# Mutational analysis of an antibody Fv modelled against a DUF2442 domain protein

The starting design is an antibody Fv whose heavy chain (HC) and light chain (LC) sit on adjoining patches of the target, a bacterial DUF2442 domain-containing protein. All structures and binding outcomes are predicted by computer, not measured.

Target sequence: MNPRVISVEAIKDHTLKLSFENNETRLFDVSPFLEKGIFKELQDYNYFKRVSVAFGSVEWPHEQDFSNDTLYLLSTSLDS

Starting design: VH: QVQLVQSGAEVKKPGASVKVSCKASGYTLTSYTINWVRQAPGQGLEWIGVIDPEDDETWLDQKFKDRVTITVDKSTSTAYMELSSLRSEDTAVYYCARMNSILRKMSYWGQGTLVTVSS VL: EIVLTQSPATLSLSPGERATLSCRASESVRFEGITFLNWFQQKPGQPPKLLIHAASTLESGVPSRFSGSGSGTDFTLTISSLEPEDFAVYFCQQRPSPYATFGGGTKVEIK

In silico complex, binder last:
């Protein structure tokens, strides 16, 4: 079972900075999804920034979301 | 849909200049950087440089710094690479590519522009 | 300037075999917690296609038979079981600064 998201920050270049319950910080690139259906709305940075944690993952106000597995498997670990 | 559409093939003589265009669509140009890469026939990839369209800051490989100018026209969403004092070894396909500056990954590429330098 | 050395230059294999491609950097490609080592695939007449960034992070839409590993200066791209469409040239790229370089490439060709 992949760890759950406990916080999210929208940063530059349609990138999410994610904190996971196992103390990992990871960077997730949303840009590959911006051509797909309801995710097209995320192209607007003012809307993109409204992301929040939901159900161990993330969501936006108009119900765009990702699975926890997608966020964890397609993100890059940040070792600071 | 993100697209980078480059100008057509060019045939040039030694000593001339070439200016290749790269028209970006489907995204906000100033949100990402544009890289230029070339590939001579049968050879590997050679990075030329990068421009940040937000502030026009450029970084050029030392090999090219005296002969290459990279620019952006924000009003047309078009990046340009101009290579001067052409030589036969400059014969190559020239690519533009959009990069995520946080992860430094070049995910979207133009179709390439063949530049042939012959006497 | 960081030099990337890819080996072997050519890898002759059959479909279904495992491919292991090496990329070695002349110095660290790590910057601010990220290993800036990318892998591209290129087929004749096409632009390069990004497969992997940050040494091991698979790009969206890239098959799971592709994987990247390595740390420091020694990196590997693995194709677990070659498919016909995997016969191509593979390049590594480094980018811990605004400047970049590519490796010389490894051609994976049908035996």
């Amino acid at each position: 079972m992949n760890p759950r998201v406990i916080s999210v920050e929208a940063i530059k270049d349609h990138t999410l900075k994610l904190s996971f319950e196992n103390n990992e910080t990871r960077l997730f690139d949303v840009s590959p999804f911006l051509e797909k259906g309801i995710f097209k709305e995320l192209q607007d940075y003012n809307y993109f920034k409204r992301v929040s944690v939901a159900f161990g993952s993330v969501e936006w106000p108009h119900e765009q979301d990702f699975s926890n597995d997608t966020l964890y498997l397609l993100s890059t670990s940040l070792d600071s | 849909q993100v697209q980078l559409v480059q100008s057509g093939a060019e045939v040039k003589k030694p000593g001339a200049s070439v200016k290749v265009s790269c028209k970006a669509s489907g995204y906000t140009l100033t949100s990402y950087t544009i890289n230029w890469v070339r590939q001579a026939p049968g050879q590997g990839l050679e990075w030329i440089g990068v421009i940040d369209p937000e502030d026009d800051e450029t970084w050029l490989d030392q090999k090219f710094k005296d002969r290459v100018t990279i620019t952006v026209d924000k009003s047309t969403s078009t990046a340009y690479m101009e290579l001067s004092s052409l030589r036969s070894e400059d014969t190559a396909v020239y690519y533009c590519a959009r990069m995520n500056s946080i992860l430094r990954k070049m995910s979207y590429w133009g179709q390439g522009t063949l530049v042939t330098v012959s006497s | 300037e960081i030099v990337l050395t890819q080996s072997p230059a050519t890898l002759s294999l059959s479909p279904g075999e495992r491919a292991t491609l090496s990329c070695r950097a002349s110095e660290s490609v790590r910057f601010e917690g990220i290993t800036f080592l990318n892998w591209f695939q290129q087929k004749p007449g096409q632009p390069p296609k990004l497969l992997i960034h940050a040494a091991s992070t698979l790009e969206s839409g890239v098959p799971s038979r592709f994987s990247g590993s390595g740390s420091g200066t020694d990196f590997t791209l693995t194709i677990s079981s070659l498919e016909p469409e995997d016969f191509a040239v593979y390049f590594c790229q480094q980018r811990p600064s605004p400047y970049a370089t590519f490796g010389g490439g490894t051609k994976v060709e049908i035996k």

Numbering is sequential along each chain. CDR-H3 lies across the target's strands and the loop around Asp13. HC Asn100 and Ser101 hydrogen-bond there, HC Ile102 and Leu103 make nonpolar contacts, and HC Lys105 pairs with target Asp29. CDR-L1 meets target Leu78 and Asp79, while CDR-L2 reaches target Thr76 and Pro32. Each variant is built on and compared with the best design so far, called the incumbent.

## 1. HC N100H and LC P96V

Our calculations indicate that HC N100H with LC P96V disfavors complex formation. HC Asn100 hydrogen-bonds to target Thr15 and the Asp13 backbone, whereas LC Pro96 has no stable contact. The variant cannot be placed reliably. A bulkier imidazole may not reproduce the amide's bonds, although replacing proline could also alter CDR-L3.

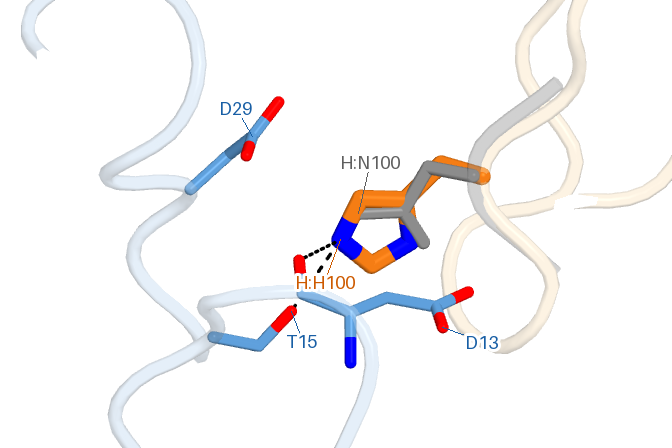
HC N100H near target Asp13, Thr15 and Asp29, with the old side chain gray, the new one orange and target residues blue. In every panel, a dashed line is a polar contact in that particular model; the description keeps to bonds found in a majority of the models.

## 2. HC S31G, LC A54V and LC L58T

The model says that HC S31G, LC A54V and LC L58T together weaken the interface. In the incumbent, LC Ala54 rests against target Thr76, while HC Ser31 and LC Leu58 only graze target Asp13 and Leu74, respectively. No dependable binding mode emerges. Valine might crowd Thr76, but the three effects cannot be separated.

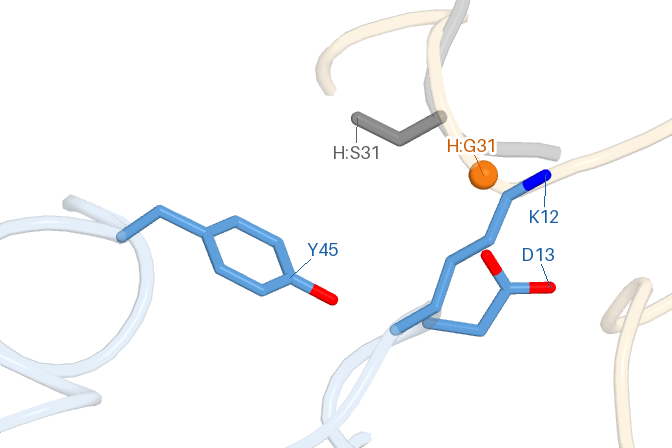
HC S31G near target Lys12, Asp13 and Tyr45, with the variant overlaid on the earlier design's pose.

## 3. HC I102S and LC A54S

Grafting HC I102S and LC A54S onto the incumbent is predicted to loosen its grip. HC Ile102 lies against target Ile11 and Lys12, and LC Ala54 against target Thr76. Both become polar, and the variant's placement is uncertain. Lost nonpolar contact is a plausible cause.

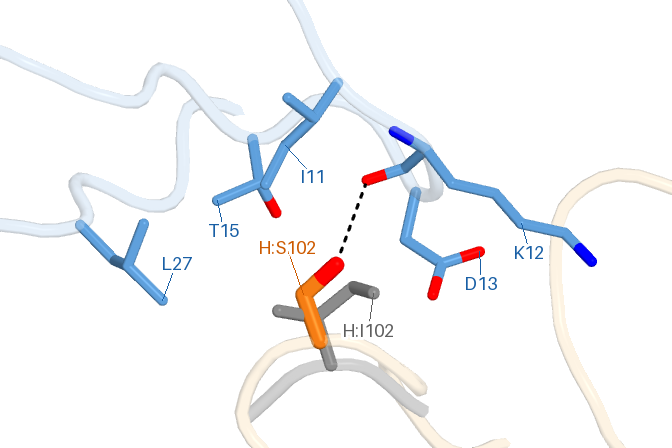
HC I102S among target Ile11, Lys12, Asp13, Thr15 and Leu27.

## 4. LC S60Y

Our calculations indicate that LC S60Y favors complex formation. In CDR-L2, serine reaches only target Pro32, whereas tyrosine also contacts Phe33 and Lys36. The broad ring probably covers nonpolar surface that serine leaves exposed. This variant becomes the incumbent.

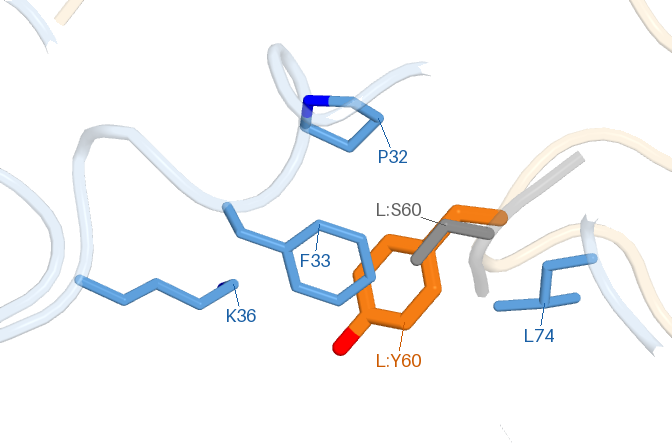
LC S60Y beside target Pro32, Phe33, Lys36 and Leu74.

## 5. LC Y60M

The model says that LC Y60M weakens the interface. Methionine retains target Pro32 and Phe33 but loses Lys36. Hydrophobicity alone appears insufficient, and a flat, rigid ring may fit this patch better than a flexible chain. LC Tyr60 stays.

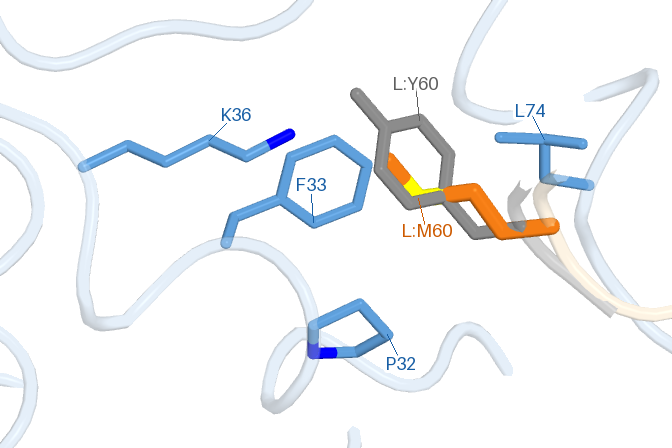
LC Y60M beside target Pro32, Phe33, Lys36 and Leu74.

## 6. HC L29F, HC I102Y and LC R30K

Adding HC L29F, HC I102Y and LC R30K to the incumbent is predicted to loosen its grip greatly. HC Leu29 has no persistent contact, HC Ile102 sits against target Ile11 and Lys12, and LC Arg30 forms a salt bridge with target Asp79. The model finds no reliable pose. Lysine preserves the charge, so an oversized tyrosine is a reasonable but unproven suspect.

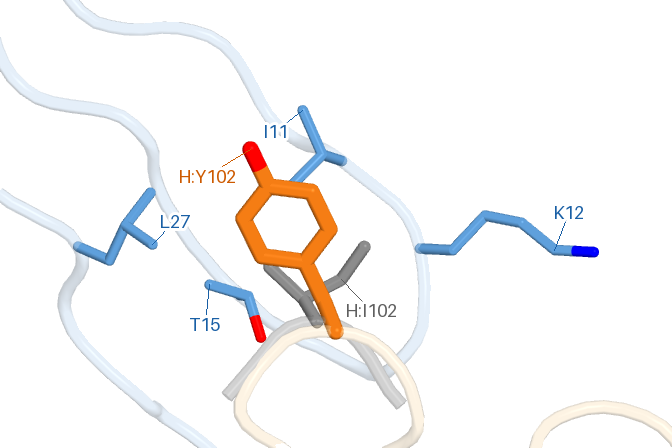
HC I102Y among target Ile11, Lys12, Thr15 and Leu27.

## 7. LC R30E and LC G33A

Our calculations indicate that LC R30E with LC G33A strongly disfavors complex formation. Both original CDR-L1 residues hold target Asp79, the arginine by a salt bridge and the glycine by a hydrogen bond between backbones. The variant has no well-defined placement. Glutamate would be expected to repel Asp79, and alanine may restrict a backbone shape that glycine permits.

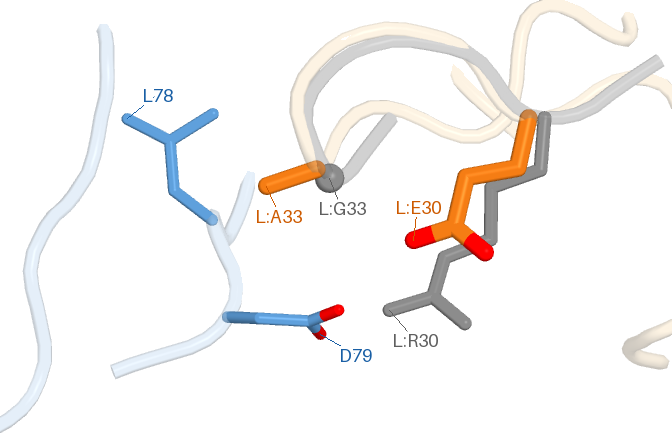
LC G33A and R30E near target Leu78 and Asp79.

## 8. HC M99E and LC T57Y

The model says that HC M99E with LC T57Y greatly strengthens the interface. LC Tyr57 gives up threonine's hydrogen bond to target Thr76, instead lying against Ser75 and Thr76 and bonding to the Ser77 backbone. HC Glu99, like methionine, only brushes target Asp13.

Elsewhere, HC Tyr32 gains hydrogen bonds to target Asp13 and HC Glu54 pairs with target Lys12, while LC Tyr60 loses target Lys36. The gain may reflect a broader resettling of the interface and cannot be assigned to either mutation. Both are carried forward.

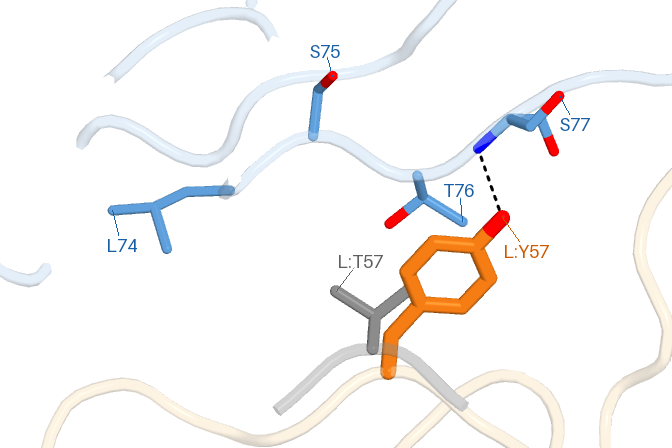
LC T57Y along target Leu74, Ser75, Thr76 and Ser77.

## 9. HC E54D and HC Y108Q

Grafting HC E54D and HC Y108Q onto the incumbent leaves its predicted grip about the same. The shorter aspartate in CDR-H2 loses the salt bridge to target Lys12, and glutamine loses tyrosine's faint contact with target Ser31 and Pro32. HC Tyr32 drops its bond to target His14, while the HC Gln1 backbone gains one to target Glu35. The lost contacts appear dispensable or compensated here, and the incumbent stays.

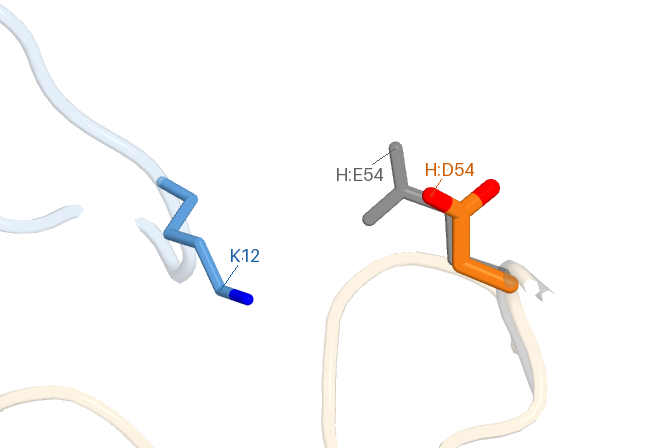
HC E54D near target Lys12.

## 10. HC I102L

Our calculations indicate that HC I102L strongly disfavors complex formation. Leucine keeps target Ile11 and Lys12 but exchanges Leu27 for Thr15, and HC Tyr32 loses a backbone hydrogen bond to target Asp13. These modest shifts do not fully explain so large an effect. Because the two side chains are isomers, the site seems sensitive to shape, perhaps to isoleucine's branch near the backbone.

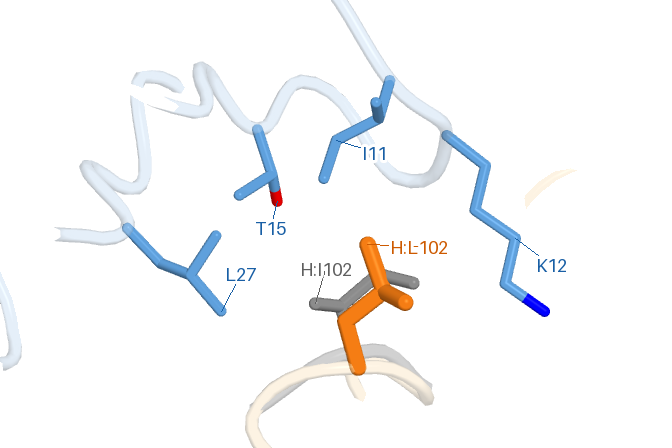
HC I102L among target Ile11, Lys12, Thr15 and Leu27.

## 11. HC S101D

The model says that HC S101D greatly weakens the interface. Aspartate keeps the backbone hydrogen bond to target Asp13 but loses the one from serine's hydroxyl. It gains a salt bridge to target Lys12, while HC Asp52 and Glu54 lose theirs and HC Tyr32 loses a backbone bond to Asp13. The new ion pair thus merely replaces others, and a carboxylate beside Asp13 is probably repulsive.

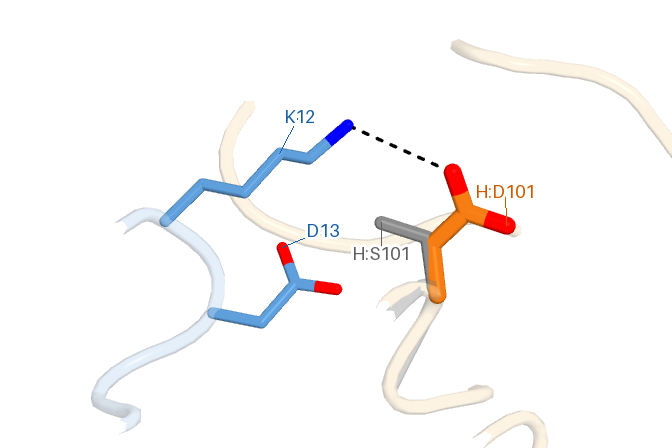
HC S101D beside target Lys12 and Asp13.

## 12. HC R98V, LC Y57T and LC R95Q

Introducing HC R98V, LC Y57T and LC R95Q into the incumbent is predicted to improve its grip. The restored LC Thr57 touches and hydrogen-bonds to target Thr76, giving up Ser75 and Ser77. HC Arg98 only skims target Ser31, and neither HC Val98 nor either residue at LC 95 makes a steady contact.

Elsewhere, HC Tyr27 settles against target Leu34 and Gln43 and bonds to Glu35. HC Asp52 loses target Lys12, and HC Leu103 and LC His53 lose contacts with target Thr76. The benefit may be indirect, with no single mutation shown to be responsible. All three are carried forward.

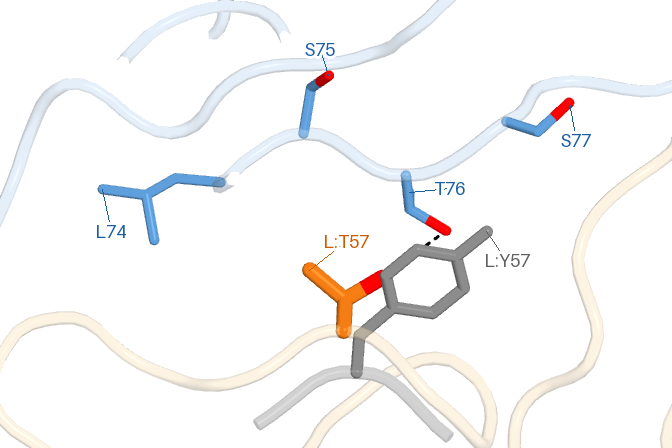
LC Y57T along target Leu74, Ser75, Thr76 and Ser77.

## 13. LC R30N

Our calculations indicate that LC R30N strongly disfavors complex formation. The short, neutral asparagine loses the salt bridge to target Asp79 and makes no lasting contact in its place. Hydrogen bonds from HC Tyr27 to target Glu35 and HC Tyr108 to target Ser31 also disappear. This suggests that the ion pair helps position the whole Fv.

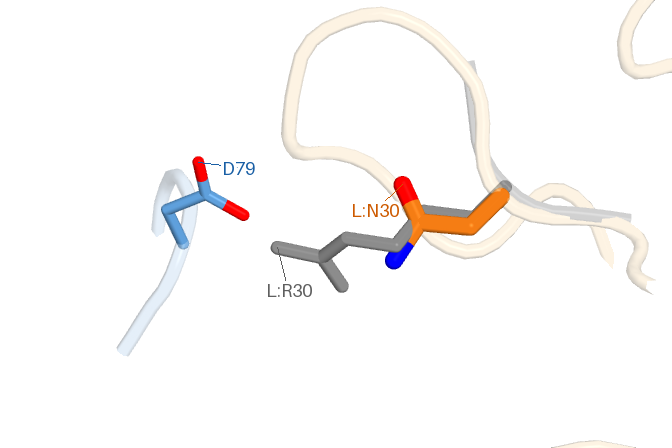
LC R30N near target Asp79.

## 14. HC S31L and HC Y108G

The model says that HC S31L with HC Y108G greatly weakens the interface. In this incumbent, HC Ser31 hydrogen-bonds to target Asp13, and HC Tyr108 lies against and bonds to target Ser31. Leucine contacts target His14 and Tyr45 instead, while glycine holds nothing. HC Tyr32 also loses its bonds to target Asp13 and His14. The new contacts, including one from HC Ser101 to target Lys12, apparently cannot replace this polar network.

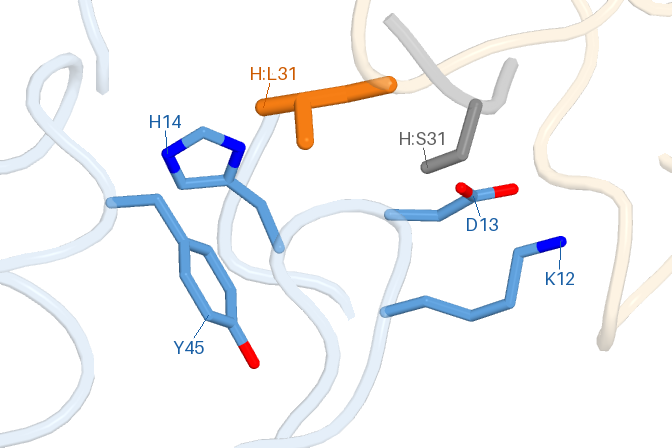
HC S31L among target Lys12, Asp13, His14 and Tyr45.

## 15. HC I102P, HC L103H and LC G33R

Grafting HC I102P, HC L103H and LC G33R onto the incumbent is predicted to loosen its grip greatly. HC Ile102 and Leu103 cover target Ile11, Lys12, Leu27 and Asp29, and the LC Gly33 backbone bonds to target Asp79. The variant cannot be positioned with confidence. Proline constrains the loop, histidine adds polarity and arginine adds bulk, so any could contribute.

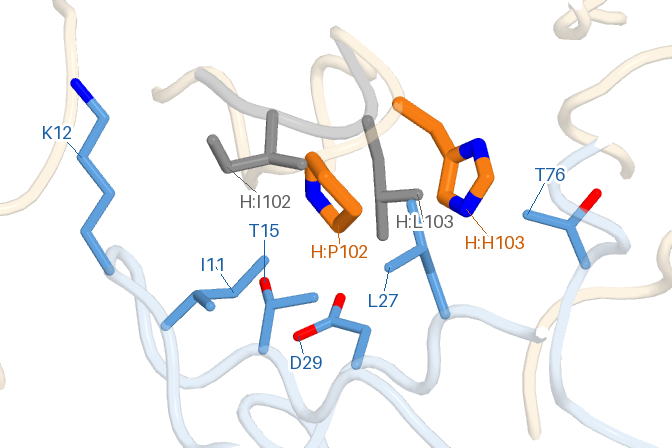
HC I102P and L103H near target Ile11, Lys12, Thr15, Leu27, Asp29 and Thr76, with the variant overlaid on the earlier design's pose.

## 16. HC E99M and LC R30K

Our calculations indicate that HC E99M with LC R30K is roughly neutral toward complex formation. Methionine grazes target Asp13 as glutamate does, and lysine preserves the salt bridge to target Asp79. Another long cation can apparently serve at LC 30, and HC Glu99 seems inessential in this setting. The incumbent stays.

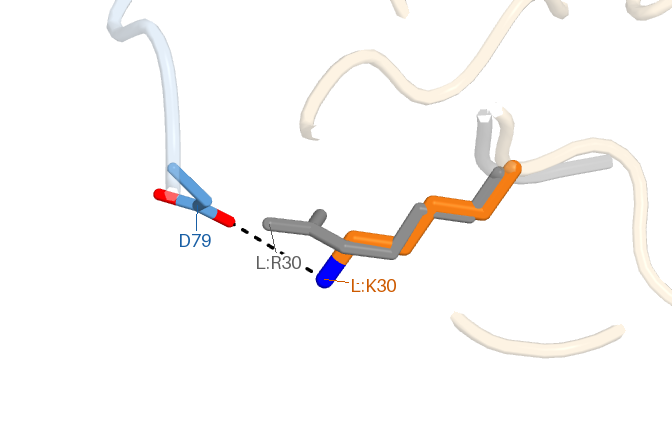
LC R30K near target Asp79.

## 17. HC N100R and LC G33H

The model says that HC N100R with LC G33H greatly weakens the interface. HC Asn100 bonds to target Asp13 and Thr15, and LC Gly33 to the target Asp79 backbone. With both enlarged, no trustworthy pose is found. Crowding at either site could outweigh any attraction between arginine and nearby target aspartates.

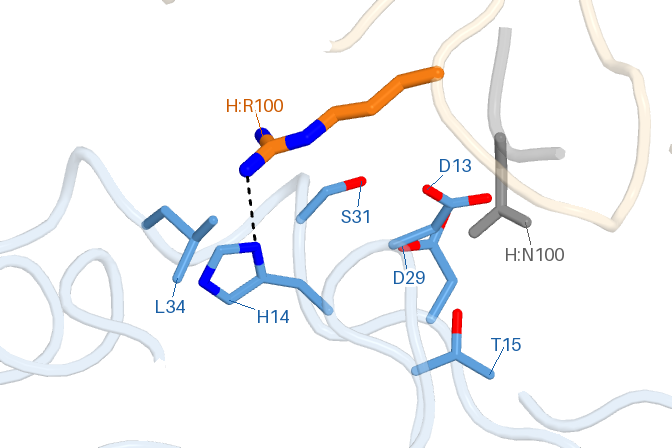
HC N100R among target Asp13, His14, Thr15, Asp29, Ser31 and Leu34.

## 18. LC R30K and LC Y60S

Adding LC R30K and LC Y60S to the incumbent is predicted to loosen its grip greatly. Serine keeps only target Pro32, giving up Phe33, Lys36 and Leu74, and this time lysine fails to hold target Asp79. HC Tyr27 and Tyr32 also lose contacts. Since lysine is tolerated in variant 16, removing the ring is the likelier cause, although lysine may be a less secure partner than arginine.

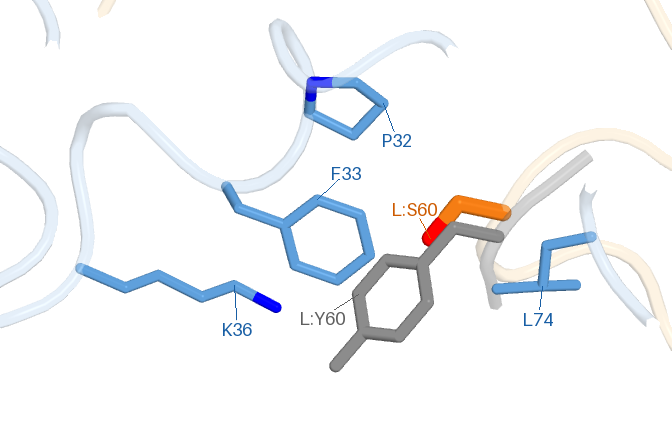
LC Y60S beside target Pro32, Phe33, Lys36 and Leu74.

## The final design

The best design overall is variant 12, which has a confidently modelled interface and is predicted to bind far better than the start. It carries HC R98V, HC M99E, LC S60Y and LC R95Q, of which only LC S60Y is tested alone.

Final design: VH: QVQLVQSGAEVKKPGASVKVSCKASGYTLTSYTINWVRQAPGQGLEWIGVIDPEDDETWLDQKFKDRVTITVDKSTSTAYMELSSLRSEDTAVYYCAVENSILRKMSYWGQGTLVTVSS VL: EIVLTQSPATLSLSPGERATLSCRASESVRFEGITFLNWFQQKPGQPPKLLIHAASTLEYGVPSRFSGSGSGTDFTLTISSLEPEDFAVYFCQQQPSPYATFGGGTKVEIK

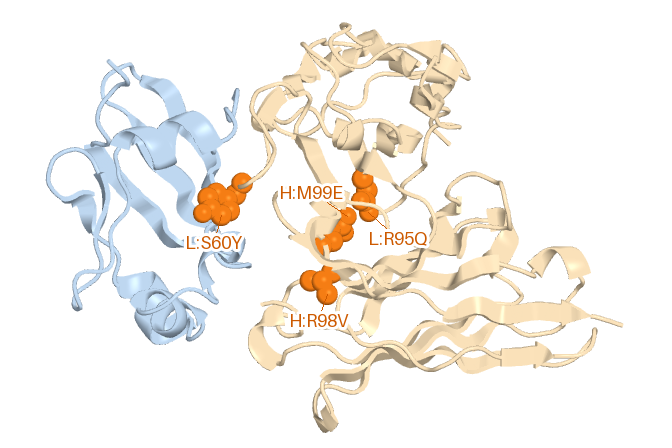
The final complex, with the target pale blue, the binder pale orange and side chains that differ from the start as orange spheres.

## What the target wants from a binder

At the target's strands and Asp13 loop, the predictions favor a closely fitted CDR-H3, with isoleucine at HC 102 against Ile11 and Lys12 and a neutral hydrogen-bond donor, serine, at HC 101. HC Ser31, Tyr32 and Asn100 complete the polar network around target Asp13, His14 and Thr15. HC Leu103 and Lys105 meet target Leu27 and Asp29, and HC Tyr27 and Tyr108 extend the footprint, although none of these supporting residues is tested singly.

On the LC, the predictions favor an aromatic ring at position 60 over target Pro32 and Phe33, and a long cation at position 30 for target Asp79. Glycine at LC 33 is prudent to keep, as every replacement comes in a combination that models poorly.

The predictions argue against an acid beside target Asp13 at HC 101, a short neutral residue at LC 30, loss of the ring at LC 60, and even a conservative leucine at HC 102.